Student: The target is the putative protein adenylyltransferase MJ1379, or possibly one domain of it. What is its binding site like?

Target sequence: MKTLSEIKEILRKHKKILKDKYKVKSIALFGSYARGEQTEESDIDIMVEFDENNYPSFSEYLELIEYLEKILGLKVDLITKKSIHNPYVKKSIEEDLIYV

Starting minibinder, 85 residues: SKAEMQRIIFQIMIEREQKEAAKLRGKSRFQKRLRRRFTGLYLRIMRILAEEDLTPEELRELVRELVEEFVEEFEAKVEEELANQ

Backbone model:
């Protein structure tokens, strides 16, 4: 089971590809991995942000999910910052965020 | 504009894909299938845009309708497969 520190290091090593190929402006962890409460069956919760003028295509976004799963060796639940509409969900996520 | 049209498609599809993927948490096989099927739907929408001049509002309505129809069919198929396993 990977630790938060290991996950952050993997993401740091791949940050240039995430930005250049997948147009990721920022990437953050939340959920059980950010709180240290993960199990062997836990998906890792990742939030990404894109620039208003530099979005990926929808196909590139779906490829990003698969890329993250590949480099982390974990199931990934990926969301975007702009897709969070429920204020209680948004507050809960913001309390856990760990930017990489 | 082409960029505006892609932004409309992206926003509608990504929000719905994330919602549907969350329902399949822990079911990696179905999540991967969902992504593959959403890619097919995206390509279908892009072909329609290549053949028709749509306003942004017409595009929003088209994408919403196609996504809803697709999700209903996908969920029914998943439920059927789970009931048989």
């Amino acid at each position: 089971m990977k630790t938060l520190s290991e996950i952050k290091e993997i993401l740091r090593k791949h940050k240039k590809i995430l930005k250049d190929k997948y147009k990721v402006k920022s990437i953050a962890l939340f959920g059980s991995y950010a709180r240290g409460e993960q199990t062997e069956e836990s998906d890792i919760d990742i939030m990404v942000e894109f620039d208003e003028n530099n979005y990926p295509s929808f196909s590139e976004y779906l490829e990003l999910i698969e890329y993250l799963e590949k480099i982390l060796g974990l199931k990934v639940d990926l969301i975007t910052k702009k897709s969070i509409h429920n204020p209680y969900v948004k507050k809960s996520i913001e309390e856990d965020l760990i930017y990489v | 504009s082409k960029a505006e049209m892609q932004r409309i498609i992206f926003q509608i599809m990504i929000e719905r894909e994330q919602k549907e993927a969350a329902k399949l948490r822990g079911k990696s096989r179905f999540q991967k299938r969902l992504r593959r099927r959403f890619t097919g739907l995206y390509l279908r929408i892009m072909r329609i845009l290549a053949e028709e001049d749509l306003t942004p509002e017409e595009l929003r309505e088209l994408v919403r309708e196609l996504v809803e129809e697709f999700v209903e069919e996908f969920e029914a198929k998943v439920e059927e497969e789970l009931a048989n396993q």

Tutor: Two binder helices cover a largely nonpolar patch around the target's Y55, F58, Y61 and L62, bordered by charged residues. All structures and binding effects here are computed predictions, not experimental measurements.

Student: Round 1 is I14V/Q18H/R35L. In binder helix 1, I14 touches target Y61, and Q18 hydrogen-bonds to target Y61 and S83. In helix 2, R35 forms salt bridges with target E66 and E69. What happens?

Tutor: Predicted binding is reduced, so the start remains the running best. No reliable pose emerges. Leucine cannot form those salt bridges, but any of the replacements could be responsible.

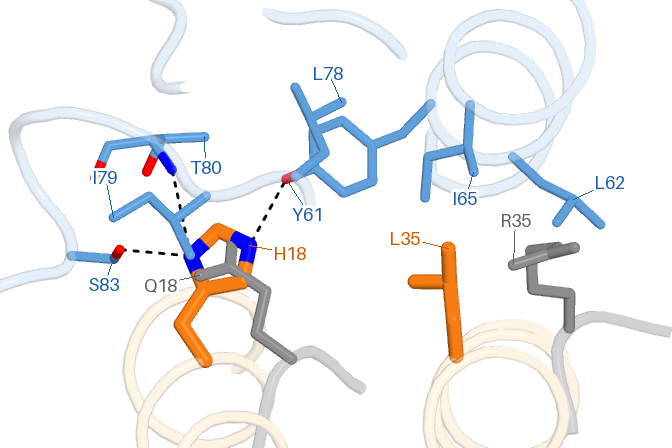
Q18H/R35L near target Y61, L62, I65 and S83, with old side chains gray, new ones orange and target residues blue. Only one of the repeated predictions is pictured each time, with dashes for its possible hydrogen bonds; the text goes by what most predictions agree on, which may be fewer bonds.

Student: Round 2 is T39L, in helix 2, where threonine grazes target S59 and L62.

Tutor: It is predicted to bind far more tightly and becomes the running best. L39 rests against target S59, while binder R7, Q18 and Q31 gain contacts with target Y55, T80 and D77, respectively. A longer nonpolar side chain probably seats the helix better.

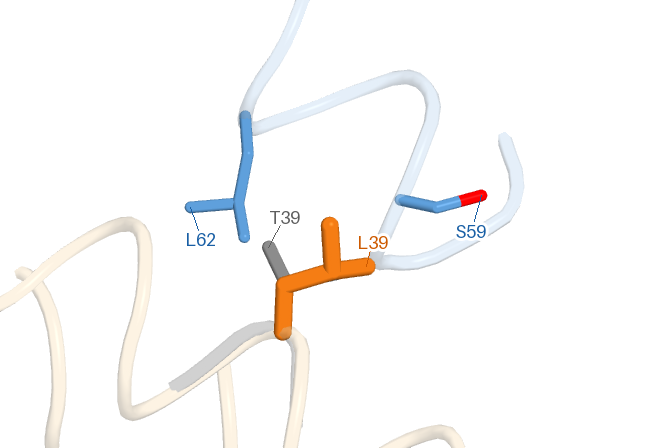
T39L beside target S59 and L62.

Student: What about round 3, Q6N? This helix 1 glutamine only brushes target Y55.

Tutor: That is a large predicted loss, so Q6 stays. The variant cannot be placed with confidence, and so faint a contact does not explain why.

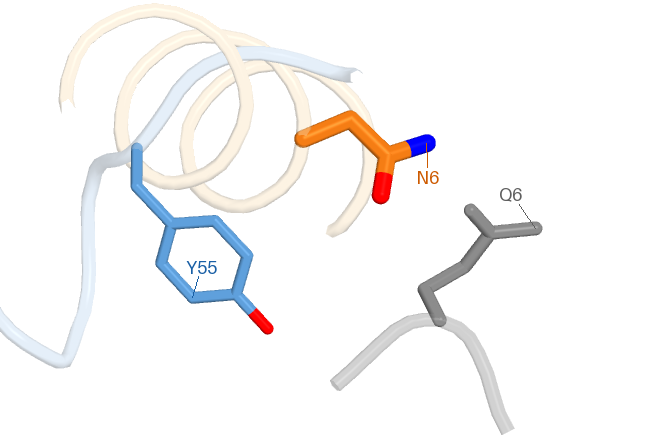
Q6N laid onto the earlier pose, beside target Y55.

Student: Round 4 is I14A. The isoleucine lies against target F58 and Y61.

Tutor: It is predicted to improve binding and is kept. Alanine still touches both rings. Binder E15 and Q18 gain packing against target S83 and T80, though binder F10 and R35 lose some contacts. Less bulk may let helix 1 settle closer.

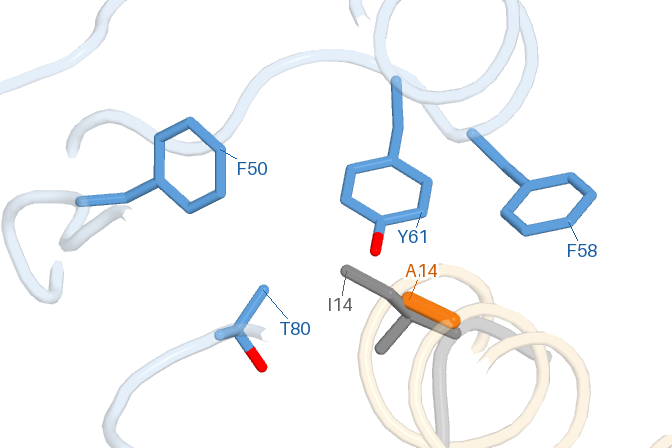
I14A among target F50, F58, Y61 and T80.

Student: In round 5, L39Y replaces the leucine now touching target S59 and L62.

Tutor: Predicted binding is sharply reduced, and L39 stays. The pose shifts, with Y39 meeting target Y55, Y61 and T80. The ring probably fits poorly in leucine's place.

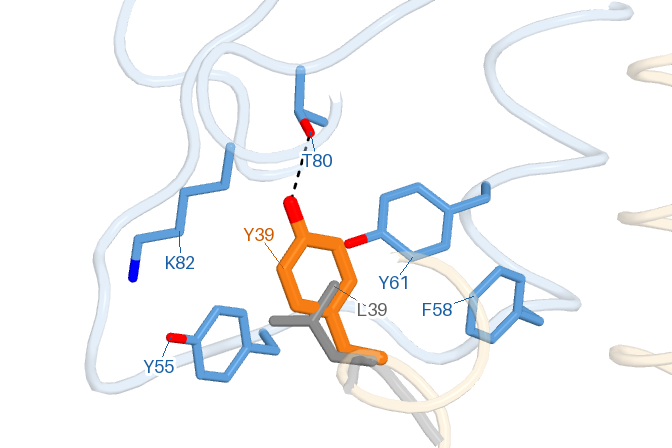
L39Y near target Y55, Y61 and T80, with the old binder laid onto the new pose.

Student: Round 6 is Q11R, in helix 1, where glutamine lightly touches target Y55 and K82.

Tutor: It is predicted to be very damaging and is dropped. There is no dependable pose, but arginine's positive charge may be repelled by target K82.

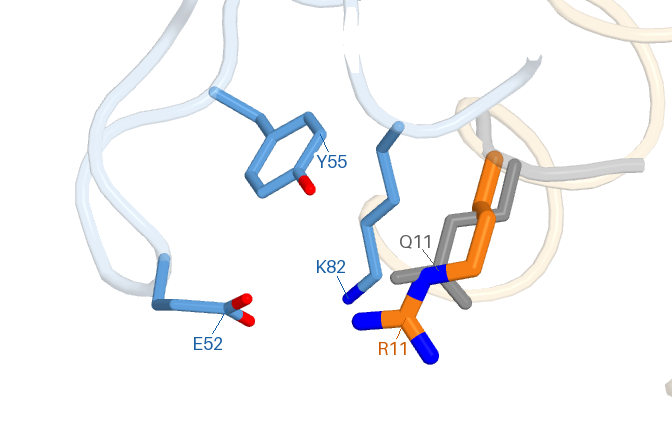
Q11R laid onto the earlier pose, near target E52, Y55 and K82.

Student: Round 7 is Q18E/R25K. Binder Q18 hydrogen-bonds to target Y61, T80 and S83, and R25, in the binder's loop, pairs with target D45 and D77.

Tutor: The variant is predicted to bind far more weakly and is set aside. Neither new residue holds a steady contact. Glutamate lacks glutamine's hydrogen-bond donor, and lysine bridges carboxylates less readily than arginine, so either could matter.

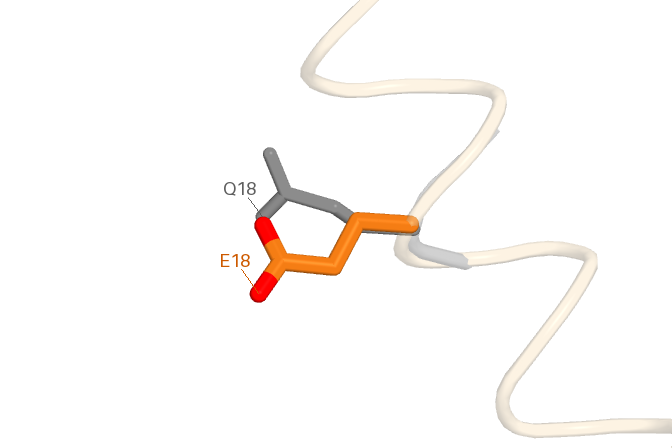
Q18E, with the old binder laid onto the new pose.

Student: Round 8 is E17Q/F38M. Both old residues, one on each helix, touch target F58, and E17 also reaches target L62.

Tutor: This is a predicted gain, and both carry forward. Each still touches target F58, while binder R35 regains target L62 and its salt bridge with E66. Removing a charge or adding flexibility beside the ring may help, but the effects cannot be separated.

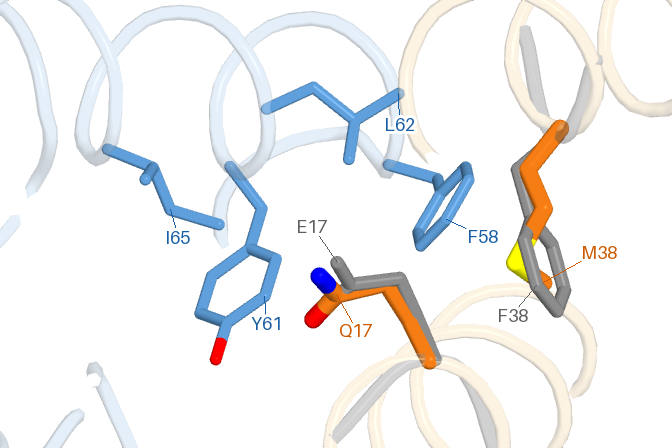
E17Q/F38M near target F58, Y61, L62 and I65.

Student: Round 9 is Q6N/F10V/Q11D, all in helix 1. Q6 now hydrogen-bonds to the target's Y55 backbone, F10 sits against target F50, Y55, P56 and Y61, and Q11 skims target Y55 and K82.

Tutor: Together they are predicted to be advantageous and join the running best. N6 bonds to the target's P56 backbone, and V10 touches target Y55, S57 and F58. D11 hydrogen-bonds to target Y55 and pairs with K82, while binder R7 pairs with target E52. The new salt bridges plausibly help, though no single replacement earns the credit. Q6N alone was a large predicted loss earlier, so context seems to matter.

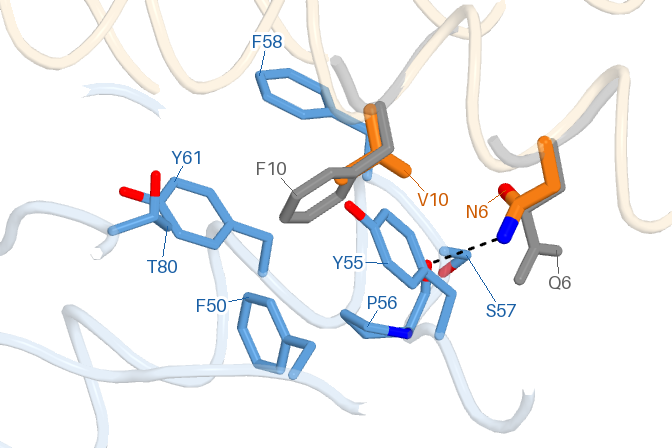
Q6N/F10V near target F50, Y55, P56, S57 and F58.

Student: Round 10 is R7K/L39M. Binder R7 contacts target E52 and Y55, and L39 contacts target S59 and L62.

Tutor: Predicted binding is essentially unchanged, and the running best stands. The contacts persist, probably because lysine keeps the charge and methionine resembles leucine in size and character.

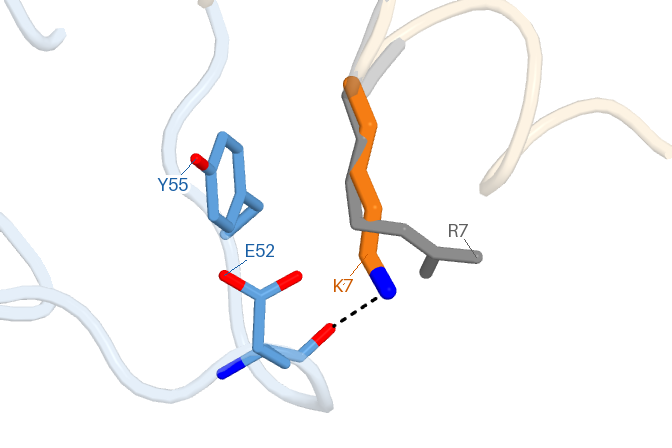
R7K beside target E52 and Y55.

Student: And round 11, D11Y? The aspartate engages target Y55 and K82.

Tutor: It is predicted to impair binding severely, so D11 stays. No convincing pose is found. Tyrosine gives up the salt bridge and may also crowd the site.

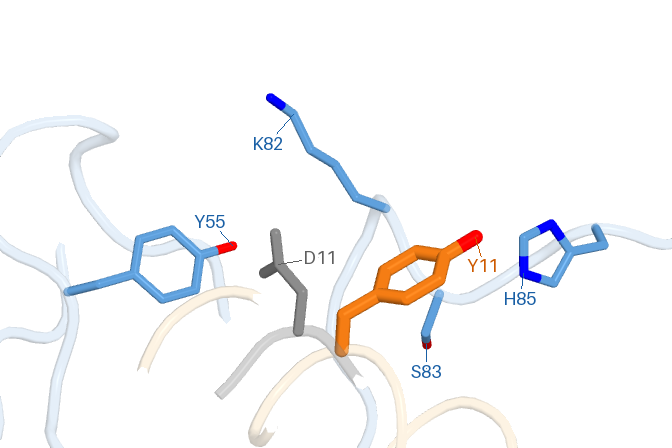
D11Y near target Y55, K82, S83 and H85.

Student: Round 12 is M13D, in helix 1, where methionine leans on target F58.

Tutor: The predicted loss is large, and M13 remains. The pose is uncertain, but burying a charge against a nonpolar ring is likely costly.

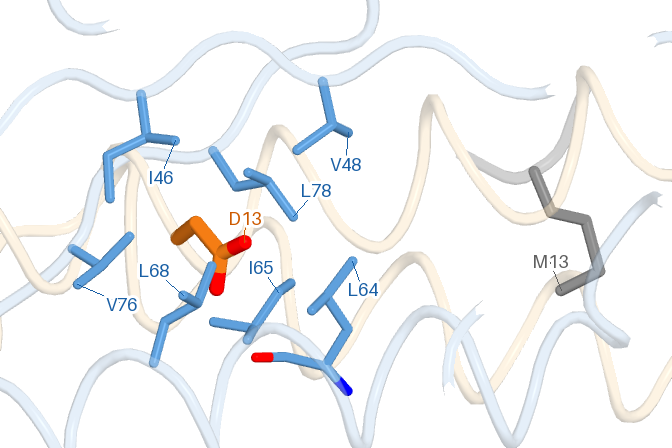
M13D laid onto the earlier pose, with target I46, V48, L64 and I65.

Student: Round 13 is N6F. The asparagine hydrogen-bonds to the target's P56 backbone.

Tutor: Predicted binding is greatly reduced, so N6 is retained. F6 finds no lasting contact, and binder Y42 loses target S59. The ring's inability to donate that hydrogen bond may contribute.

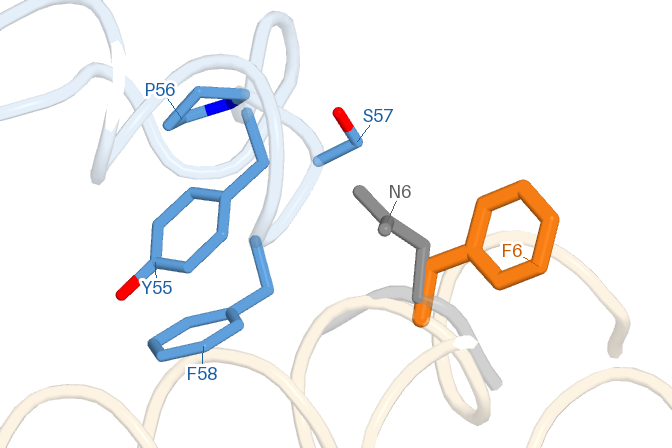
N6F near target Y55, P56, S57 and F58.

Student: Round 14 is D11Y/Q18R/R35M. Binder D11 pairs with target K82, Q18 bonds to target Y61 and T80, and R35 pairs with target E66 and E69.

Tutor: The combination is predicted to be highly damaging and is discarded. It has no trustworthy pose. D11Y was already a large predicted loss alone, so this says little about the other two.

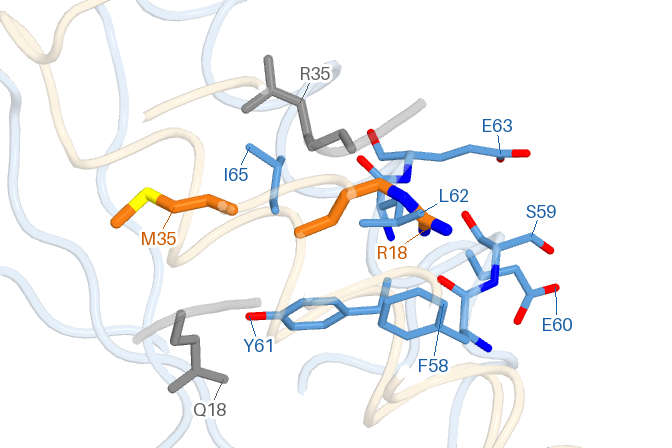
Q18R/R35M laid onto the earlier pose, near target F58, Y61, L62 and I65.

Student: Round 15 is Q18F alone. Besides its hydrogen bonds, the glutamine touches target I79.

Tutor: It is predicted to bind more weakly, so Q18 stays. F18 lies against target F30, D77 and I79, but binder D11 loses its salt bridge and E15 its hydrogen bond to target H85. The new packing apparently cannot repay the lost polar contacts.

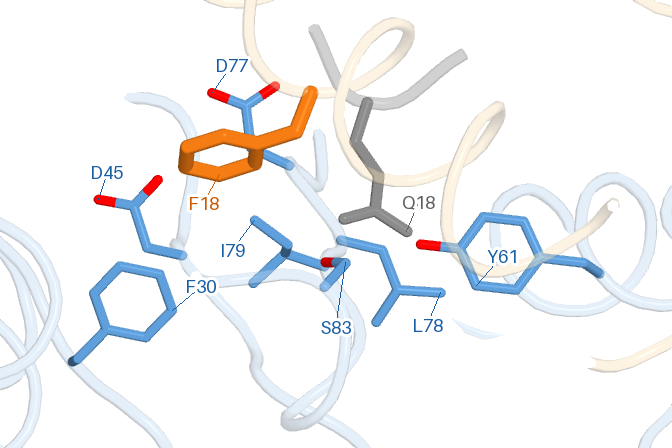
Q18F among target F30, Y61, D77 and I79.

Student: Round 16 is L39W, at the leucine against target S59 and L62.

Tutor: It is predicted to impair binding, and leucine remains. Tryptophan touches both residues and even hydrogen-bonds to target S59, so the contacts do not explain the result. As with tyrosine, a rigid ring may be too bulky.

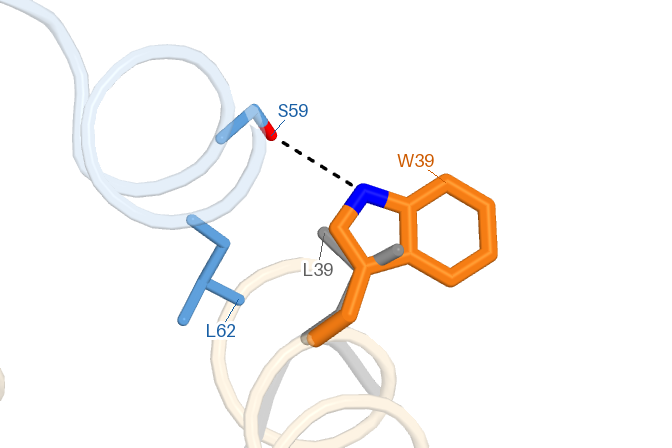
L39W beside target S59 and L62.

Student: Round 17 is A14K/R35K. Binder A14 touches target Y61, while R35 lies along target L62 and I65 and pairs with E66 and E69.

Tutor: Predicted binding is much reduced, and neither is kept. K14 reaches target Y61 and T80, but binder Q18 loses its hydrogen bonds to T80. K35 retains only target E69. Competition for target T80, lysine's shorter reach at 35, or both could be responsible.

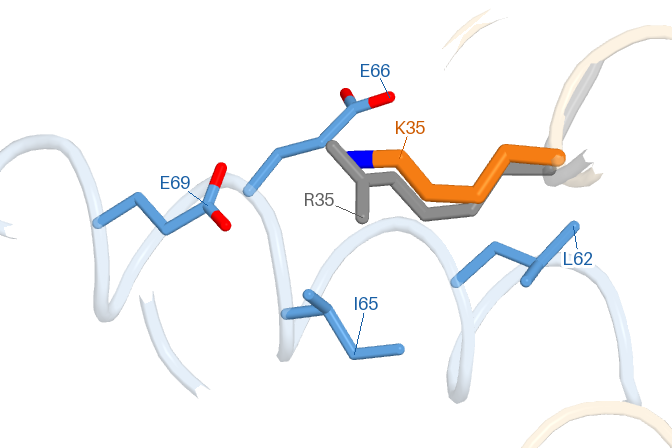
R35K near target L62, I65, E66 and E69.

Student: Round 18 is S28D, in helix 2, where serine hydrogen-bonds to target K75.

Tutor: It is predicted to be tolerated, with no clear gain, so S28 stays. D28 touches target K75 without forming a salt bridge, suggesting that serine's hydrogen bond is dispensable.

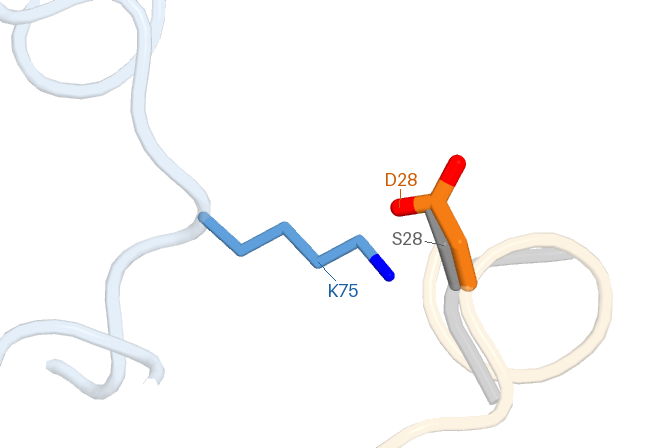
S28D beside target K75.

Student: Which design comes out best overall?

Tutor: The one from round 9, carrying Q6N/F10V/Q11D/I14A/E17Q/F38M/T39L. It is predicted to bind far more tightly than the start, with a confidently modelled interface.

Its sequence: SKAEMNRIIVDIMAERQQKEAAKLRGKSRFQKRLRRRMLGLYLRIMRILAEEDLTPEELRELVRELVEEFVEEFEAKVEEELANQ

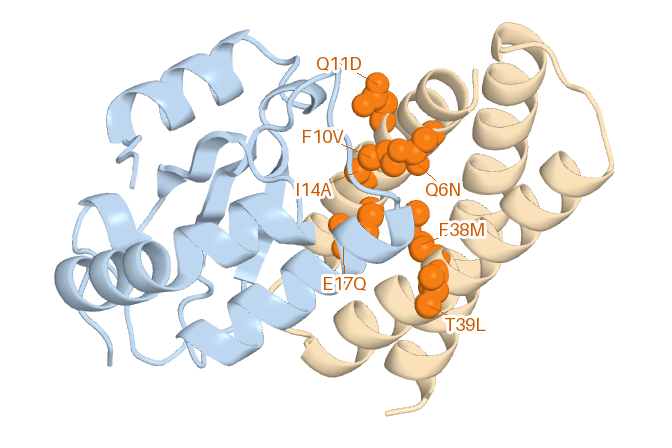
The whole final complex, with the target pale blue, the binder pale orange and side chains that differ from the start as orange spheres.

Student: So what does this target want from a binder?

Tutor: The predictions favor a nonpolar center, with binder V10, M13, M38 and Y42 around target F58, a small residue at 14 against target Y61, and leucine or perhaps methionine at 39.

Around it, they favor matched polar partners: binder N6 for the target's P56 backbone, a positive residue at 7 for target E52, aspartate at 11 for target K82, and glutamine at 18 for target Y61 and T80. Arginines at 25 and 35 meet the target's acidic patches, though neither was replaced alone.

They disfavor aromatic rings at binder positions 6, 11, 18 and 39, arginine at 11, and a negative charge at 13.